How does a protein bind a surface crowded with positive charge? The site considered here, on an OmpA-like domain-containing protein from Rhodospirillales, is rich in arginine, with hydrophobic side chains lying among the charges. A binder must make up for the water it strips from the charged groups while also fitting against the nonpolar ones.

The target sequence is: MRVPFEPNQSALPTASTAGLDALIARLRKDDSLRVQLLAYADGDEDNANKARRLSLSRALAVRAYLIDKQIQSTRMDVRALGNRTKESPKDRVDVVLVSR

The starting binder is an antibody Fv, with a heavy chain (HC) and a light chain (LC): VH: QVQLVQSGSEVKKPGASVKVSCKASGYAFSEFGMSWVRQAPGQGLEWMGWISPLIRETKYGNNLQGRVTVTTDTSTATAYMEVRSLTSDDTAVYYCARDADEYSLDNIAVWGQGTLVTVSS VL: DVVMTQSPLSLPVTLGQPASISCRSSQSLLDSDGDTFLNWFQQRPGQSPRRLIYKASNRASGVPDRFSGSGSGTTFTLKISRVEAEDVGIYYCMQYYDSPVTFGQGTKVEIK

Numbering runs sequentially along each chain. All structures and outcomes here are computed predictions, unverified by experiment.

In the starting model, HC E31, R56 and E57 form salt bridges with target R63, D77 and R52, respectively. HC I55 rests on the target's strand residues V78 and A80. From CDR-H3, HC E102 and Y103 lie against target L60, and HC L105 against target R52, R53 and L56. LC F37 leans on target R53, while LC S32, D98 and the backbone of Y97 hydrogen-bond to target K50, N49 and R53, respectively.

For the first mutant, HC R56S with HC Y103F, binding to the target probably deteriorates. Serine gives up the charge that pairs with target D77, and phenylalanine removes the hydroxyl from the ring beside target L60. The model cannot place this mutant reliably, so its contacts are unknown.

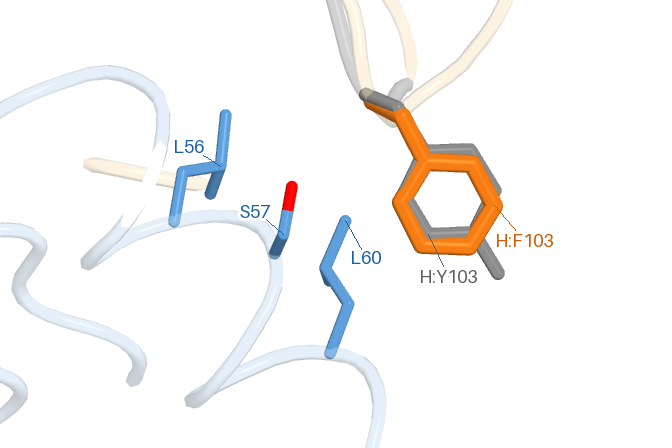
HC Y103F near target L56, S57 and L60, with the old side chain gray, the new one orange and the target's residues blue. Dashes in these pictures mark polar contacts in a single prediction; the text follows the consensus of the predictions, so the two can differ.

The starting binder is next altered by HC L54M, HC R56N and LC Y97E. Its predicted grip is thereby loosened. HC L54 originally grazes target L60 and V78, and HC R56 pairs with target D77. An acid at LC 97 might seem suited to target R53, but the original hydrogen bond there comes from the backbone. Without a dependable bound structure, the three effects cannot be separated.

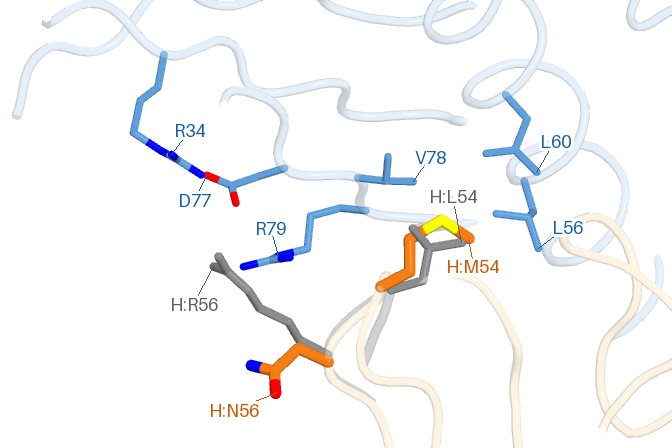
HC L54M and R56N with target R34, L56, L60, D77, V78 and R79.

Combining HC E31W, HC R56W and LC Y97Q appears to impair binding in the model. Bulky, neutral tryptophans cannot reproduce the salt bridges to target R63 and D77, and glutamine removes an aromatic ring near target R53. Any of these could matter, but the docking is too uncertain to tell.

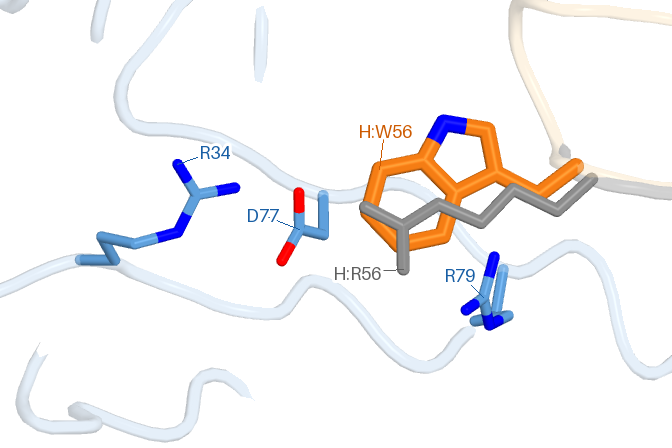
HC R56W beside target R34, D77 and R79.

With HC E102I and HC Y103H, binding probably improves. Both positions lie against target L60 before and after, and HC R56 now also rests on target R79. Isoleucine is plausibly a better neighbor for leucine than a charged glutamate, and histidine offers a smaller ring, though the credit belongs to the pair. This mutant becomes the best design so far.

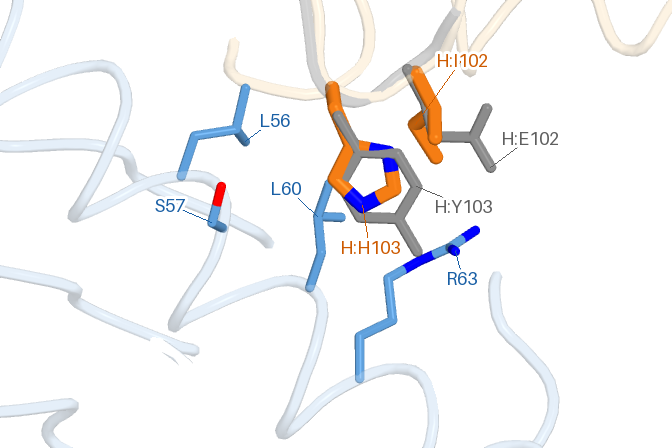
HC E102I and Y103H with target L56, S57, L60 and R63.

That design is altered by HC R56S alone. Its computed grip stays about as it was, and the replacement is not kept. Arginine pairs with target D77 and rests on R79, but also brings its charge close to target R34 and R79. Serine makes no lasting contact, so attraction and repulsion may have roughly cancelled. A salt bridge has to be judged together with its surroundings.

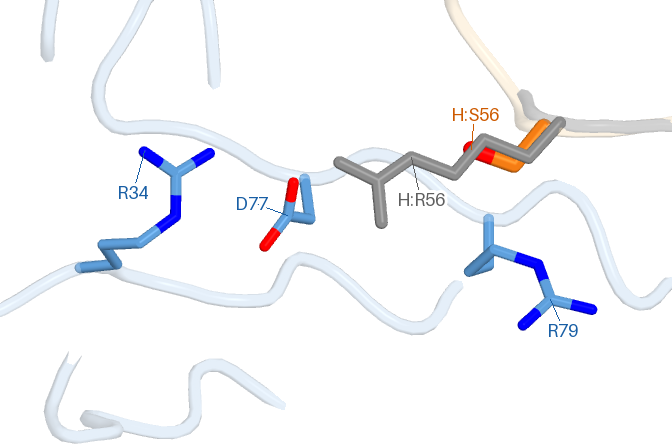
HC R56S with target R34, D77 and R79.

Together, HC L54M, LC D31S and LC S32D appear to impair predicted binding severely. HC L54 brushes target L60, R63 and V78. The LC pair moves an acid along CDR-L1, from the fringe of target K50 onto the position whose serine hydrogen-bonds to it. No trustworthy complex emerges to show which change does the harm.

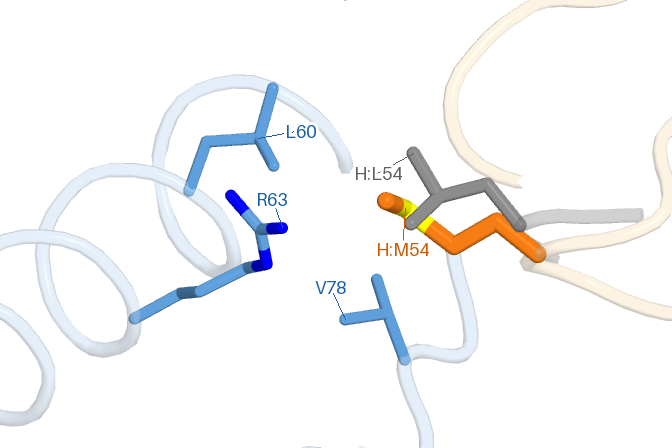
HC L54M, laid onto the earlier design's pose, with target L60, R63 and V78.

For the mutant carrying LC D31E and LC S99R, binding probably deteriorates sharply. The original residues only graze target K50 and N49, respectively. Glutamate lengthens the acid, while arginine brings bulk and positive charge toward an already positive helix. Repulsion is a reasonable guess, but the model settles on no clear arrangement.

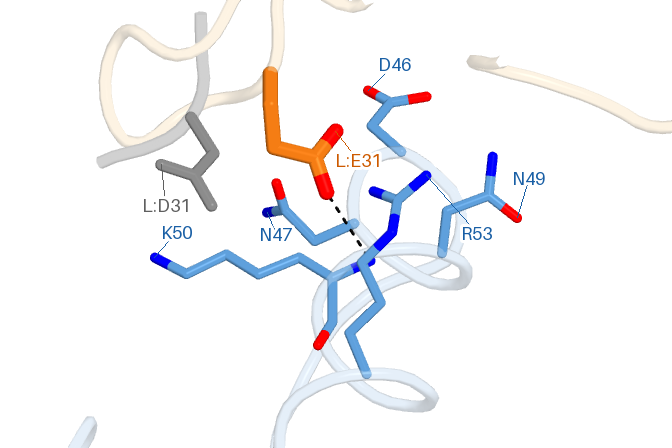
LC D31E with target D46, N47, N49, K50 and R53.

The binder is altered by HC I102R and HC H103K. Its predicted grip is essentially unchanged, and neither replacement is retained. Lysine still lies against target L60, presumably through its hydrocarbon stem. Arginine loses the contact with L60 and approaches the like charge of target R63. The contacts do not explain why this costs so little.

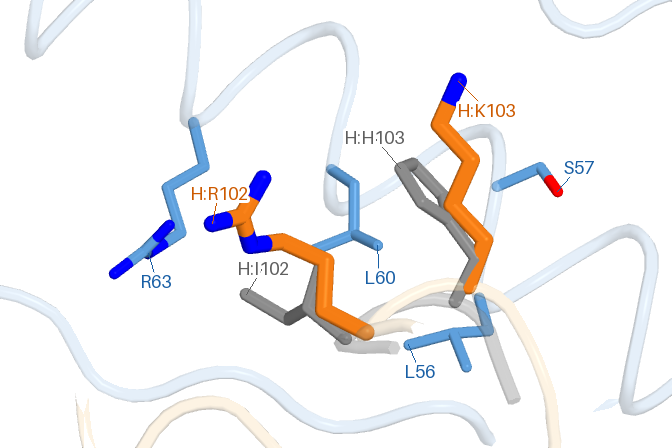
HC I102R and H103K with target L56, S57, L60 and R63.

HC D106E appears to improve binding in the model. The aspartate has no lasting contact with the target, whereas glutamate forms a salt bridge with target R52. The charge is the same, so the extra methylene probably helps by positioning the carboxylate. Since this replacement stands alone, the gain can be assigned to it, and it joins HC I102 and H103 in the best design so far.

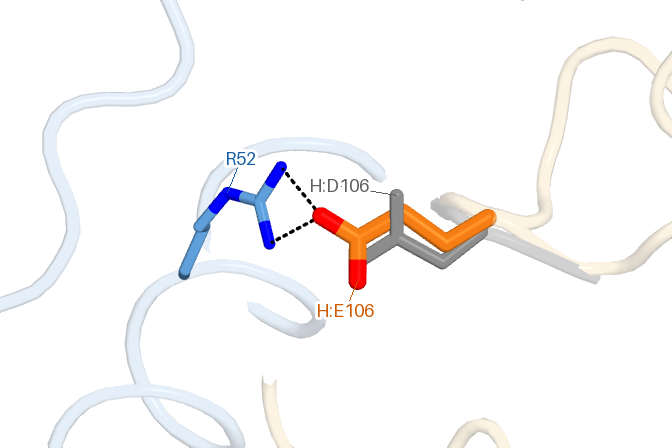
HC D106E beside target R52.

With HC R56T and LC Y96I, binding probably falls steeply. Threonine cannot form the salt bridge to target D77, and isoleucine replaces a ring that lightly touches target R53. The bound arrangement is unresolved. Because serine is tolerated at HC 56, suspicion leans toward LC Y96I, although threonine's branched shape could also matter.

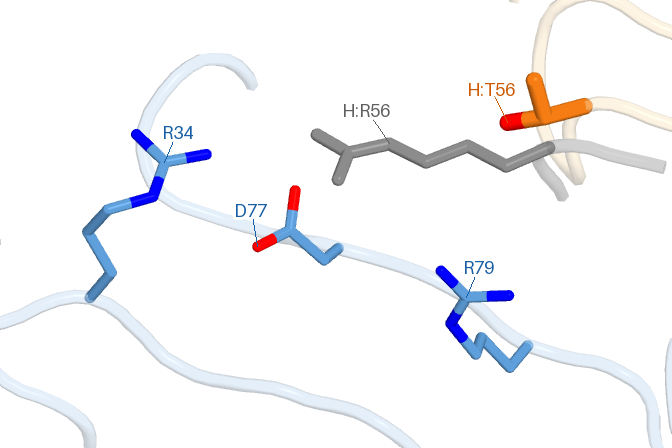
HC R56T with target R34, D77 and R79.

The binder is next altered by HC I108P, LC A60D and LC S99T. Its computed grip is thereby tightened. HC 108 and LC 60 make no sustained target contact before or after, and LC 99 grazes target N49 and R52 as either residue, so contacts do not account for the gain. Proline may stiffen CDR-H3, and aspartate may complement the site's charge from a distance. All three are carried into the best design so far.

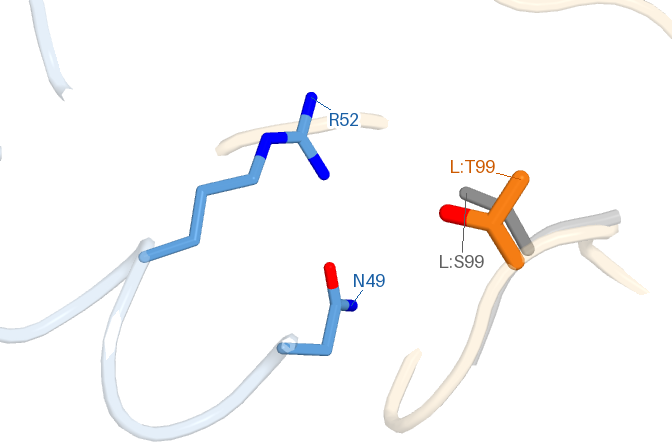
LC S99T with target N49 and R52.

The combination of HC L54V, HC H103Y and HC S104V appears to weaken predicted binding greatly. HC V54 packs against target V78, tyrosine keeps the contact with target L60, and LC D98 gains a hydrogen bond to target N49. However, HC 104 loses its light touch on target L56, HC L105 leaves target R53, and HC R56 no longer rests on target R79. Added bulk in CDR-H3 may shift how the loop sits, at a cost exceeding the local gains.

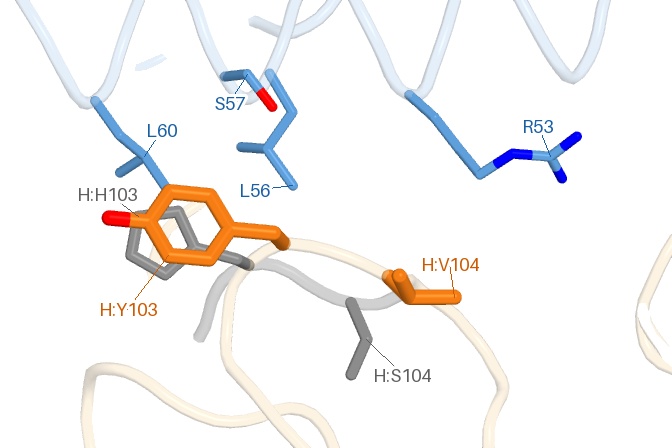
HC H103Y and S104V with target R53, L56, S57 and L60.

For HC H103K with HC E106D, binding probably deteriorates markedly. Where histidine sits against target L60, lysine only skims target L56, S57 and L60. Aspartate does reach target R52 this time, so the loss is not simply a broken salt bridge. Since lysine was tolerated in an earlier pair, one possibility is that the shorter acid keeps its bridge at the expense of the loop's packing.

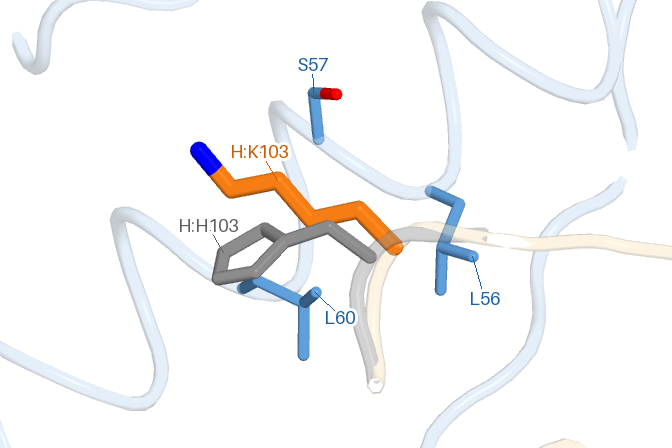
HC H103K with target L56, S57 and L60.

The binder is altered by HC A28T and HC R56N. Its predicted grip remains much the same, and neither is adopted. HC 28 stays clear of the target, and asparagine gives up both the favorable and the repulsive contacts of arginine. This agrees with the result for serine alone.

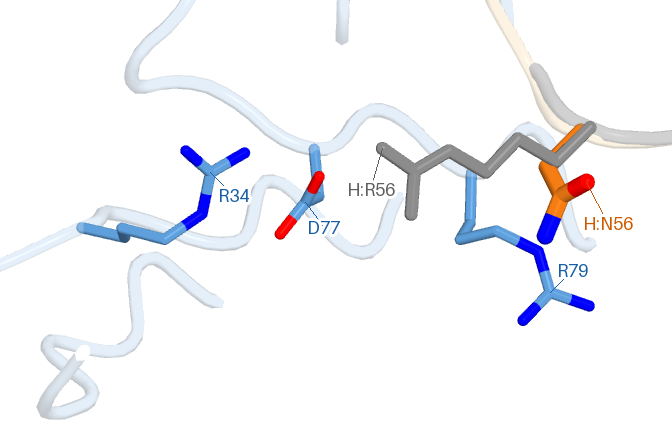
HC R56N with target R34, D77 and R79.

HC H103L appears to have little effect on modelled binding, so histidine stays. Leucine likewise lies against target L60, which suggests that a ring is not required here. New hydrogen bonds, from the HC I55 backbone to target R79 and from LC T99 to target N49, bring no evident benefit.

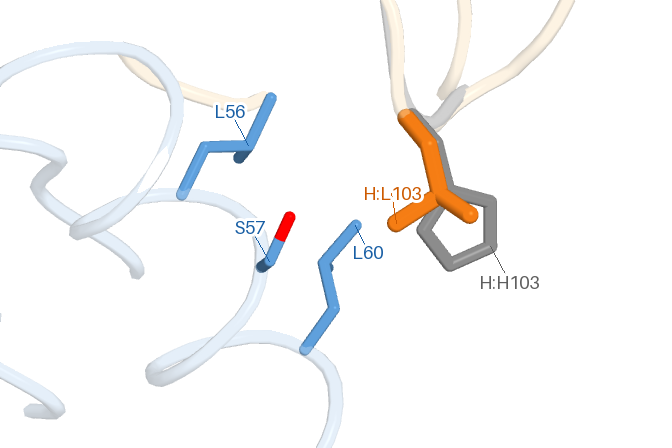
HC H103L with target L56, S57 and L60.

The best design overall carries HC E102I, Y103H, D106E and I108P with LC A60D and S99T. It is predicted to bind far better than the starting antibody, and its interface is modelled with confidence.

Its sequence is: VH: QVQLVQSGSEVKKPGASVKVSCKASGYAFSEFGMSWVRQAPGQGLEWMGWISPLIRETKYGNNLQGRVTVTTDTSTATAYMEVRSLTSDDTAVYYCARDADIHSLENPAVWGQGTLVTVSS VL: DVVMTQSPLSLPVTLGQPASISCRSSQSLLDSDGDTFLNWFQQRPGQSPRRLIYKASNRDSGVPDRFSGSGSGTTFTLKISRVEAEDVGIYYCMQYYDTPVTFGQGTKVEIK

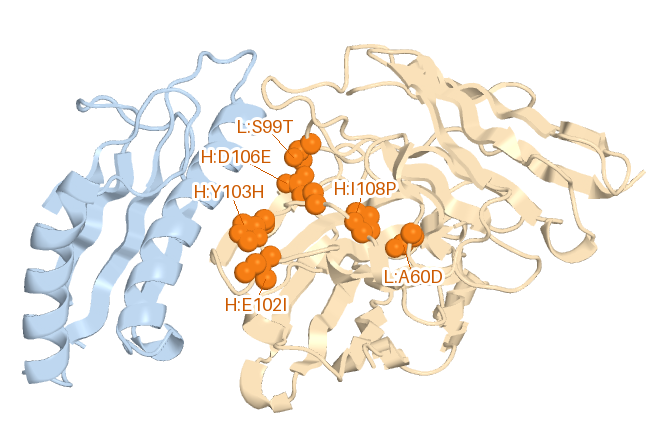
The final complex, with the target pale blue, the binder pale orange and the side chains that differ from the start as orange spheres.

The predictions favor a binder that meets this target's arginines with well-placed acids and covers the leucines between them. Glutamates at HC 57 and 106 engage target R52, and HC E31 engages target R63, with glutamate over aspartate at HC 106 the best-supported single choice. Target L60 suits a medium-sized partner at HC 103, either histidine or leucine. HC L105 covers target R52, R53 and L56, HC I55 covers target V78 and A80, and LC F37 and Y97 lie on target R53, although most of these residues were never varied. HC 56 accepts arginine or a small polar residue such as serine.

The predictions discourage combinations that enlarge HC 103 and 104, disturb LC D31 and S32 beside target K50, or replace the tyrosines at LC 96 and 97. Those losses all come from grouped replacements, so they mark regions for caution without singling out any one residue.